The binder covers a mostly helical patch of a methyl-accepting chemotaxis protein from Crocosphaera, where aspartates and lysines around a short loop lie beside nonpolar side chains and glutamines. Every structure and effect described here is a prediction, with no binding measurement behind it.

Target: MTQKMAQESESYRRTEDIKKVLQVADIFEETSQQMKKLKIEDEKLQEYQMGFADIYQGNADTTRQFVAALNDKDIDTAKLMQQQVQQLGKKEQEFGAKMKDYCQDN

Starting antibody Fv: VH: QVQLQQSGPELVRPGASVKMSCKASGYKLTILAMHWVKQRPGQALEWIGMIVRNIGTTTLNQKFRGKATLNVDKSSNTAYMQLSSLTSEDSAVYYCARRGESSSYWGQGTTLTVSS VL: DIQMTQSPASLSASVGETVTITCRASENINNELTWYQQKQGKSPQLLVYNANNLGEGVPSRFSGSGSGTQFSLKINSLQPEDFGGYFCQHYYSTPLTFGGGTKLEVK

Predicted structure:
Amino acid sequence: MTQKMAQESESYRRTEDIKKVLQVADIFEETSQQMKKLKIEDEKLQEYQMGFADIYQGNADTTRQFVAALNDKDIDTAKLMQQQVQQLGKKEQEFGAKMKDYCQDN
Amino acid sequence: QVQLQQSGPELVRPGASVKMSCKASGYKLTILAMHWVKQRPGQALEWIGMIVRNIGTTTLNQKFRGKATLNVDKSSNTAYMQLSSLTSEDSAVYYCARRGESSSYWGQGTTLTVSS
Amino acid sequence: DIQMTQSPASLSASVGETVTITCRASENINNELTWYQQKQGKSPQLLVYNANNLGEGVPSRFSGSGSGTQFSLKINSLQPEDFGGYFCQHYYSTPLTFGGGTKLEVK
């Protein structure tokens, strides 16, 4: 493969990677909407339901801003969005642990 | 073609608050984030913090927590910084800036004078 | 917080001389360092990004080098318009701290 063909192949891979990342953001957003539609009667579980829905929407929004930052060559924003995704992941783990404890005690 | 227009000079008394603005203008302008920087006369620049326009995420230098508050009005494409409980240490030129990988755009600066 | 130690704080030189300004980071920042020039009363202007890449329109007499924790800005054959302030800034992590600055004055 010539150097020119290798560069073109890398450009196509980067474009497909961005599309996959945005598809992940769409999945997060759809998951958030599905979580909101669950019929849950327990008030504490409703709190966890809304908390998870907020976390998933936050992941979608943050991922989209990450892609926008890369396209604008705004590395400061891209790094901040990566940190925010990590923080949302930690919140998801915390909510998961609290919900597990609640369900085991009740 | 990117221009950052900052609000005019401020003269205020100790203990007051001030709110300064930074309006982005120019063709094909996309502002994802705005940085704020302090420079006292004859001193180095200090990074205050940044705000991400579309989702409002803010991070501040710990030195400025409780002192600076960053906001953005998306409809006017204007970023704001409020400084509270002003002292003479807050007298400085304040810049807004947009940073890219290979470029930077800075406002002209807003001079704040805190005088009794 | 990552501290940036810039030296010298002030420097006197004549037109035509070559000068070097250094910044040391307290931690590894890879190549994530920007050099700015600031004329008195003006906003900073980008000279070098990613440690060693010249900004658009920056004369080739400017060069940046270094990685990790040690960085330099070199100005070959000084011109009258080169006198003024110089600052480094890292962008590896927040806060995006600046070096203390170097005042380059005509001798």
């Amino acid at each position: 493969m010539t150097q020119k063909m290798a560069q073109e192949s890398e450009s196509y891979r980067r474009t497909e990677d961005i599309k996959k990342v945005l598809q992940v953001a769409d999945i997060f957003e759809e998951t958030s909407q599905q979580m909101k539609k669950l019929k849950i009667e327990d008030e504490k579980l409703q709190e966890y339901q809304m908390g998870f829905a907020d976390i998933y929407q936050g992941n979608a929004d943050t991922t989209r801003q990450f892609v926008a930052a890369l396209n604008d060559k705004d590395i400061d924003t891209a790094k901040l969005m990566q940190q925010q995704v990590q923080q949302l992941g930690k919140k998801e783990q915390e909510f998961g642990a609290k919900m597990k404890d609640y369900c085991q005690d009740n | 073609q990117v221009q950052l227009q900052q609000s005019g000079p401020e003269l205020v008394r100790p203990g007051a608050s001030v709110k300064m603005s930074c309006k982005a203008s120019g063709y094909k302008l996309t502002i994802l984030a705005m940085h704020w920087v302090k420079q006292r006369p004859g001193q180095a620049l200090e990074w205050i913090g940044m705000i991400v326009r579309n989702i409002g995420t803010t991070t501040l230098n710990q030195k400025f927590r409780g002192k600076a508050t960053l906001n953005v009005d998306k409809s006017s494409n204007t970023a704001y910084m409020q400084l509270s409980s002003l002292t003479s240490e807050d007298s400085a030129v304040y810049y807004c800036a947009r940073r890219g990988e290979s470029s930077s755009y800075w406002g002209q600066g807003t001079t704040l004078t805190v005088s009794s | 917080d990552i501290q940036m130690t810039q030296s010298p704080a002030s420097l006197s030189a004549s037109v035509g001389e070559t000068v070097t300004i250094t910044c040391r980071a307290s931690e590894n920042i890879n190549n994530e360092l920007t050099w700015y020039q600031q004329k008195q009363g003006k906003s900073p202007q980008l000279l070098v990004y990613n440690a060693n890449n010249l900004g658009e329109g920056v004369p080739s007499r400017f060069s940046g080098s270094g990685s990790g924790t040690q960085f330099s800005l070199k100005i070959n054959s000084l011109q009258p318009e080169d006198f003024g302030g110089y600052f480094c800034q890292h962008y590896y992590s927040t806060p995006l701290t600046f070096g203390g600055g170097t005042k380059l004055e005509v001798k």

HC and LC denote the antibody's heavy and light chains, each numbered sequentially. Residues without a chain label belong to the target. The starting design is the first running best.

Problem. What follows from HC I to D at position 55 with LC Y to N at position 91?

Solution. The pair is predicted to impair binding, and no reliable pose emerges. HC I55 in CDR-H2 lay against Q65 and M81, while LC Y91 in CDR-L3 covered I75 and hydrogen-bonded to K79 through its backbone. Smaller, polar replacements probably suit these packing roles poorly, though either could be responsible.

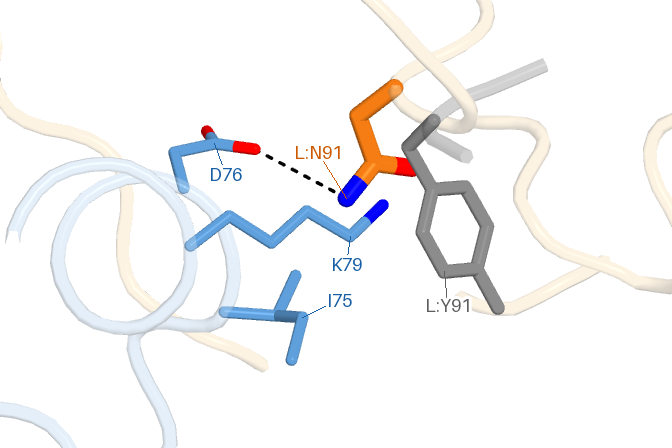
LC Y to N at position 91 near I75, D76 and K79, with the old side chain gray, the new one orange and target residues blue. Each close-up shows one of several predicted models, with close polar atoms joined by dashes; only those that persist from model to model count as bonds in the text.

Problem. How does HC N to T at position 54 fare with HC E to Q at position 101?

Solution. It comes out behind in the prediction. HC T54 still rests against Q65 and adds a hydrogen bond to it, while HC Q101 in CDR-H3 keeps the backbone-to-backbone bond with K73. These contacts leave the decline unexplained.

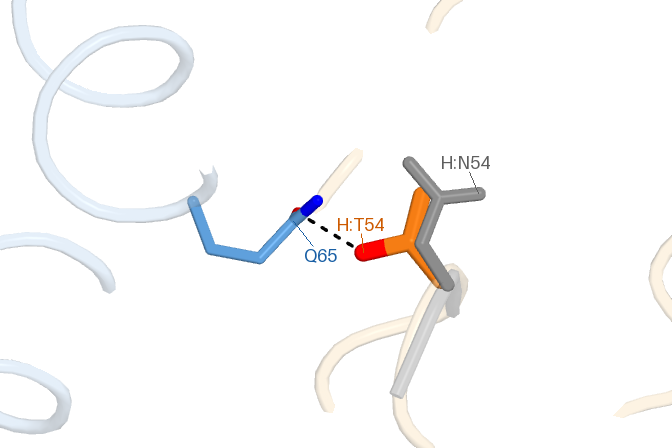
HC N to T at position 54, beside Q65.

Problem. What does HC S to Y at position 103 do?

Solution. The variant is predicted to bind better and becomes the running best. The CDR-H3 serine had no lasting target contact, whereas tyrosine hydrogen-bonds to D72 and its backbone. The ring probably carries a hydroxyl to partners that serine cannot reach, outweighing the lost hydrogen bond between HC H35 and D76.

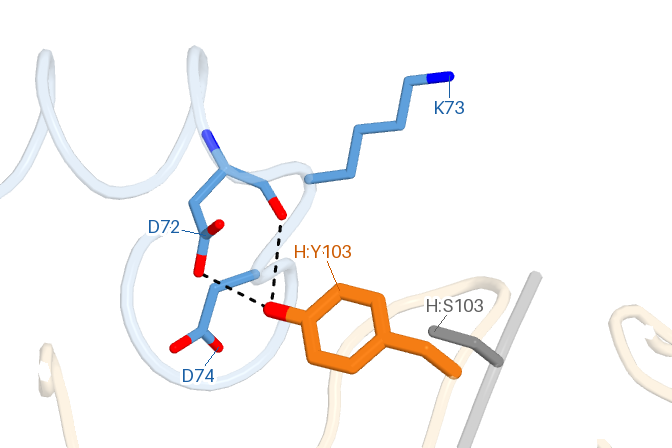
HC S to Y at position 103, with D72, K73 and D74.

Problem. What happens with HC Y to I at position 103 and LC Y to G at position 91?

Solution. This trial comes out far behind in the prediction. Isoleucine has no hydroxyl and loses hold of D72, while glycine keeps the backbone bond to K79 but leaves I75 uncovered. HC M50 also loses L80, although HC H35 regains its bond to D76. Either missing ring could account for the decline.

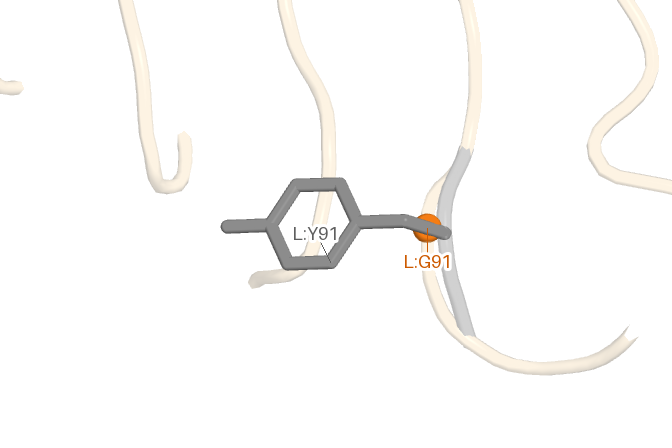
LC Y to G at position 91, with the old binder laid onto the new pose.

Problem. What is the effect of HC E to K at position 101 with HC Y to L at position 103?

Solution. Predicted binding is much worse, and the complex cannot be modelled with confidence. Leucine cannot reproduce tyrosine's hydrogen bonding to D72, and lysine puts a positive charge where the backbone met K73. Both are plausible costs, but they are not separated here.

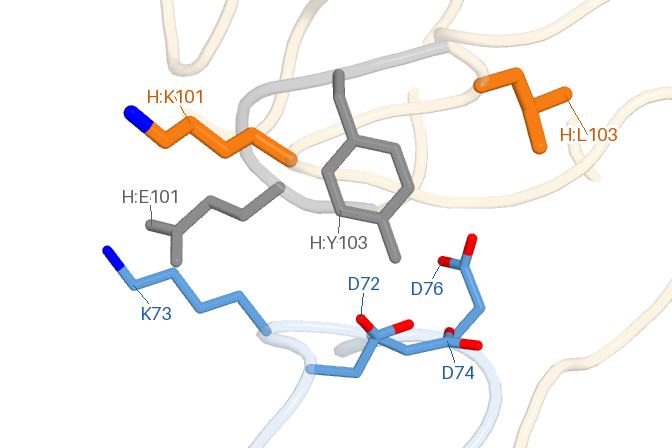
HC Y to L at position 103 and E to K at position 101, laid onto the earlier pose near D72, K73, D74 and D76.

Problem. How about HC M to K at position 50 with HC T to Y at position 57?

Solution. These CDR-H2 mutations are predicted to impair binding greatly, leaving no dependable pose. HC M50 lay against D76 and L80, while HC T57 touched L80, M81 and Q84 and hydrogen-bonded to Q84. A charge beside the leucine or a bulky ring in threonine's place may be hard to accommodate.

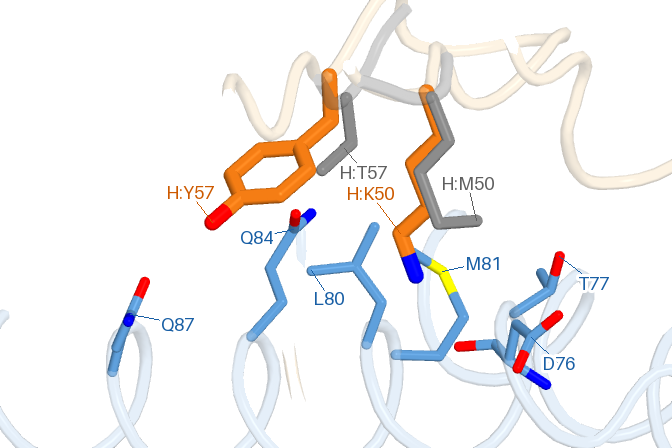
HC M to K at position 50 and T to Y at position 57, laid onto the earlier pose near D76, T77, L80, M81, Q84 and Q87.

Problem. What comes of LC Y to F at position 91 alone?

Solution. It is predicted to bind worse. Phenylalanine preserves both the packing against I75 and the backbone bond to K79. The missing hydroxyl evidently matters to the prediction, but the contacts do not show why.

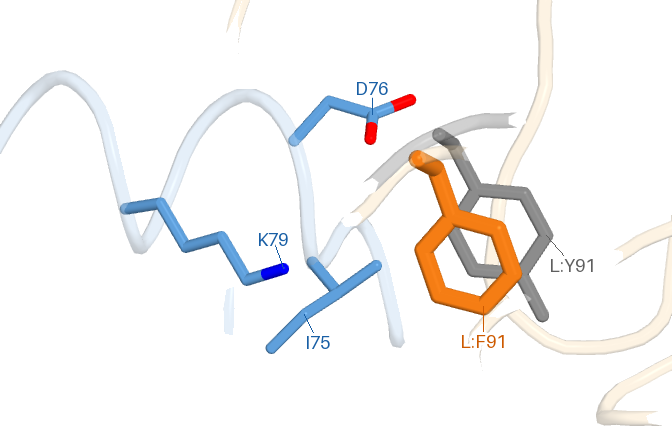
LC Y to F at position 91, with I75, D76 and K79.

Problem. Where does HC T to N at position 59 leave the design?

Solution. Predicted binding is about level, so the running best stays. Both side chains rest against L80, suggesting that this CDR-H2 position accepts either small polar residue.

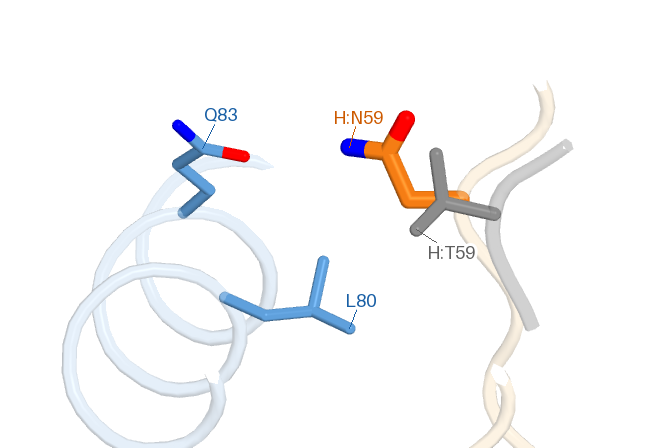
HC T to N at position 59, near L80 and Q83.

Problem. What results from HC Y to R at position 103 with LC E to R at position 32?

Solution. The variant falls far behind in the prediction, and its pose shifts. HC R103 finds no stable partner in place of tyrosine's bonding to D72. In CDR-L1, LC E32 formed a salt bridge with K79; arginine bridges to D76 instead but presses against the like-charged K79, probably at a cost. HC H35 and HC M50 lose D76, and HC V52 loses T77. New heavy-chain contacts with R64, D74 and M81 apparently fail to compensate.

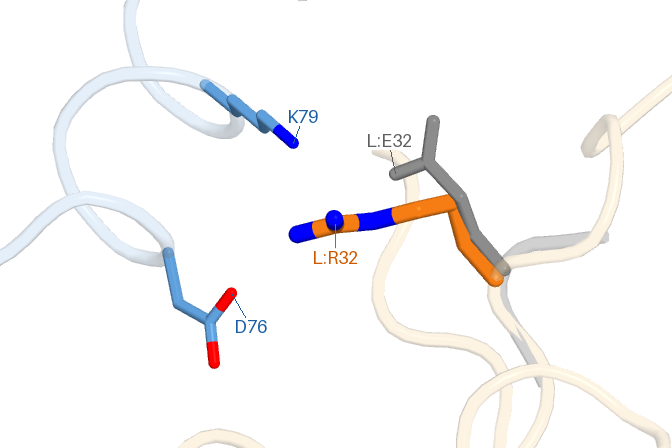
LC E to R at position 32 near D76 and K79, with the old binder laid onto the new pose.

Problem. How does HC R to H at position 98 fare with LC Y to L at position 92?

Solution. The pair is predicted to improve binding and is carried into the running best. In CDR-H3, histidine replaces arginine's salt bridge to D72 with a hydrogen bond. In CDR-L3, leucine keeps the backbone bond to K79, which needs no aromatic ring. The contacts do not explain the gain, and neither mutation can be credited alone.

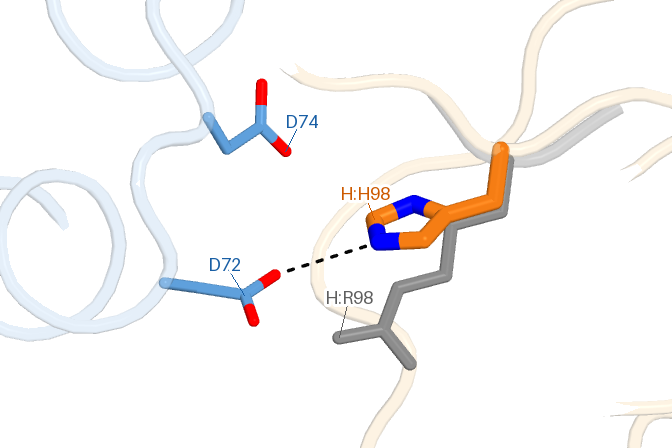
HC R to H at position 98, with D72 and D74.

Problem. What does HC L to T at position 32 do?

Solution. The prediction is essentially unchanged, and leucine stays. This CDR-H1 residue lay against A68, A69 and D72. Threonine gives up A69, reaches D74 and hydrogen-bonds to D72 and D74. HC V52 takes over Q65 packing from HC N54, and HC Y103 gains K73. The new polar bonds may simply offset lost nonpolar contact.

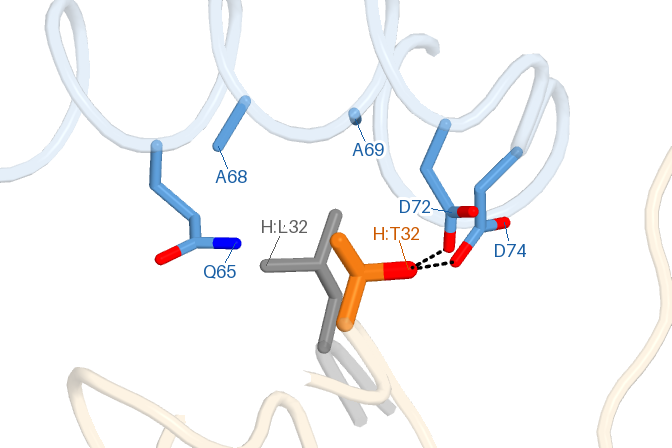
HC L to T at position 32, with Q65, A68, A69, D72 and D74.

Problem. What if HC L to T at position 32 comes with HC T to L at position 57?

Solution. Predicted binding stays about the same, and neither is kept. HC T32 again bonds to D72 and D74. HC L57 only grazes M81 and Q84, losing the L80 contact and the hydrogen bond to Q84, which therefore seems dispensable here. Packing against Q65 passes from HC I55 to HC V52.

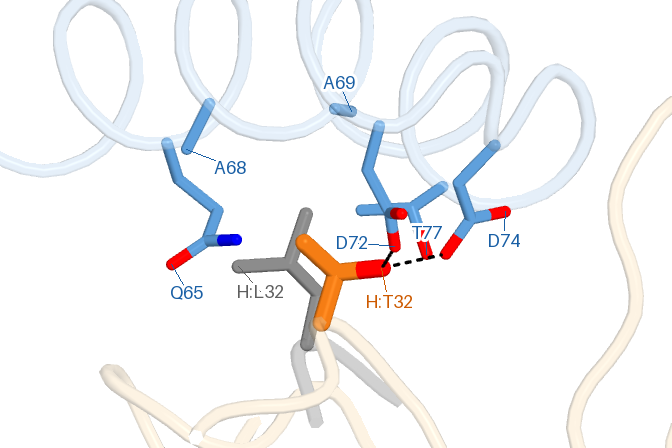
HC L to T at position 32 in this double mutant, with Q65, A68, A69, D72, D74 and T77.

Problem. What follows from HC R to K at position 99 with HC G to D at position 100?

Solution. Binding is predicted to be much worse, with no trustworthy pose. HC R99 formed a salt bridge with D76, and HC G100 just brushed K73 and D74. Lysine keeps the charge but may miss arginine's geometry, while aspartate could crowd the loop or repel D74.

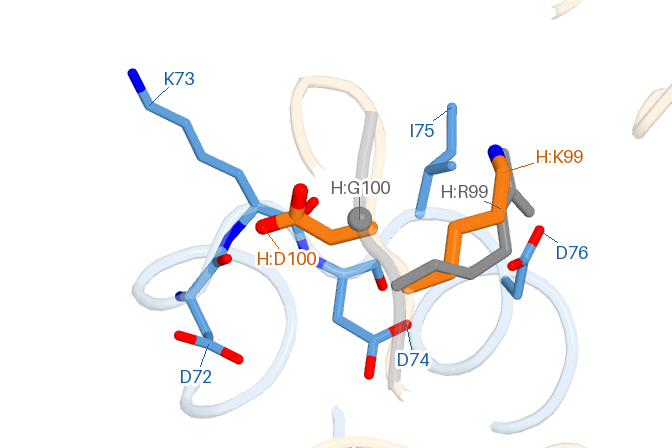
HC R to K at position 99 and G to D at position 100, laid onto the earlier pose near D72, K73, D74, I75 and D76.

Problem. How does HC L to T at position 32 fare with HC E to S at position 101?

Solution. The pair draws level in the prediction and is not kept. HC T32 trades both alanine contacts for hydrogen bonds to D72 and D74, and HC V52 replaces HC N54 against Q65. HC S101 retains the backbone bond with K73, suggesting that this contact needs no glutamate.

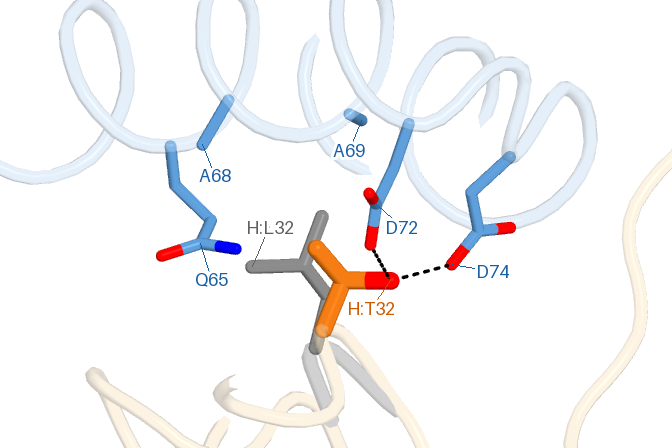
HC L to T at position 32 in this variant, with Q65, A68, A69, D72 and D74.

Problem. What happens with HC A to Y at position 33 and HC Y to F at position 103?

Solution. The mutations are predicted to impair binding severely, and the pose becomes uncertain. HC A33 in CDR-H1 lightly touched D74 and T77, where a large ring may not fit. Phenylalanine also lacks the hydroxyl for bonding to D72, so either change could be the cause.

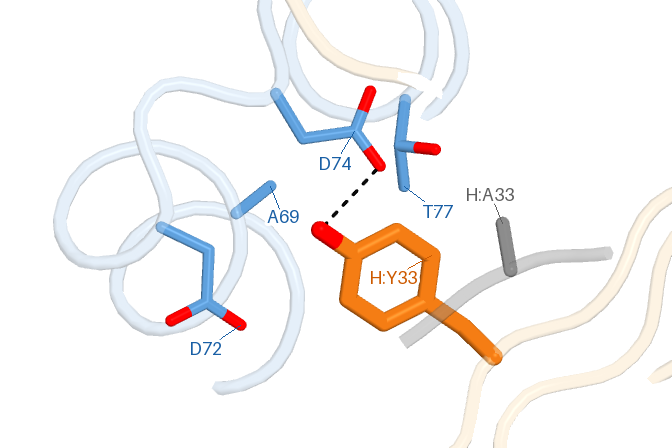
HC A to Y at position 33, with A69, D72, D74 and T77.

The best design overall carries HC S to Y at position 103, HC R to H at position 98 and LC Y to L at position 92. It is predicted to bind far better than the start, with moderate confidence in the modelled interface.

Final design: VH: QVQLQQSGPELVRPGASVKMSCKASGYKLTILAMHWVKQRPGQALEWIGMIVRNIGTTTLNQKFRGKATLNVDKSSNTAYMQLSSLTSEDSAVYYCAHRGESYSYWGQGTTLTVSS VL: DIQMTQSPASLSASVGETVTITCRASENINNELTWYQQKQGKSPQLLVYNANNLGEGVPSRFSGSGSGTQFSLKINSLQPEDFGGYFCQHYLSTPLTFGGGTKLEVK

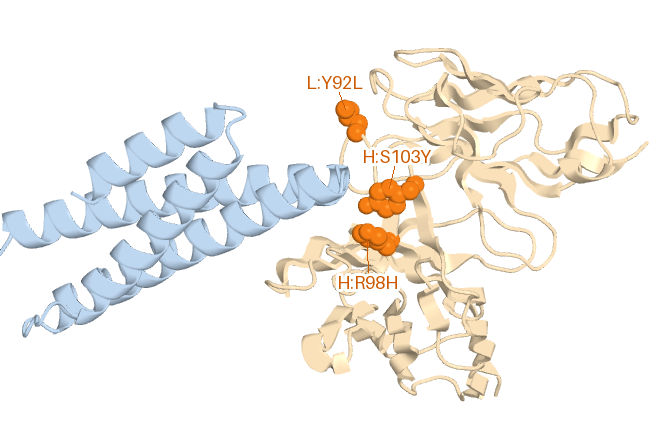
The whole final complex, with the target pale blue, the binder pale orange and side chains that differ from the start as orange spheres.

The predictions favor hydrogen-bonding partners for D72, above all HC Y103, the only gain traced to a single mutation, alongside HC H98. They favor retaining opposite charges at D76 and K79, supplied by HC R99 and LC E32, and tyrosine at LC 91 over I75. HC M50, HC V52 and HC I55 provide nonpolar packing along the helix from D76 to M81. HC 32, 57 and 59 tolerate some variation, and LC L92 suffices for a backbone contact.

The predictions argue against replacing either tyrosine. Based only on paired mutations, they also discourage bulk at HC 33 or 57, new charges at HC 50, 55 or 100, and positive charge facing K73 or K79.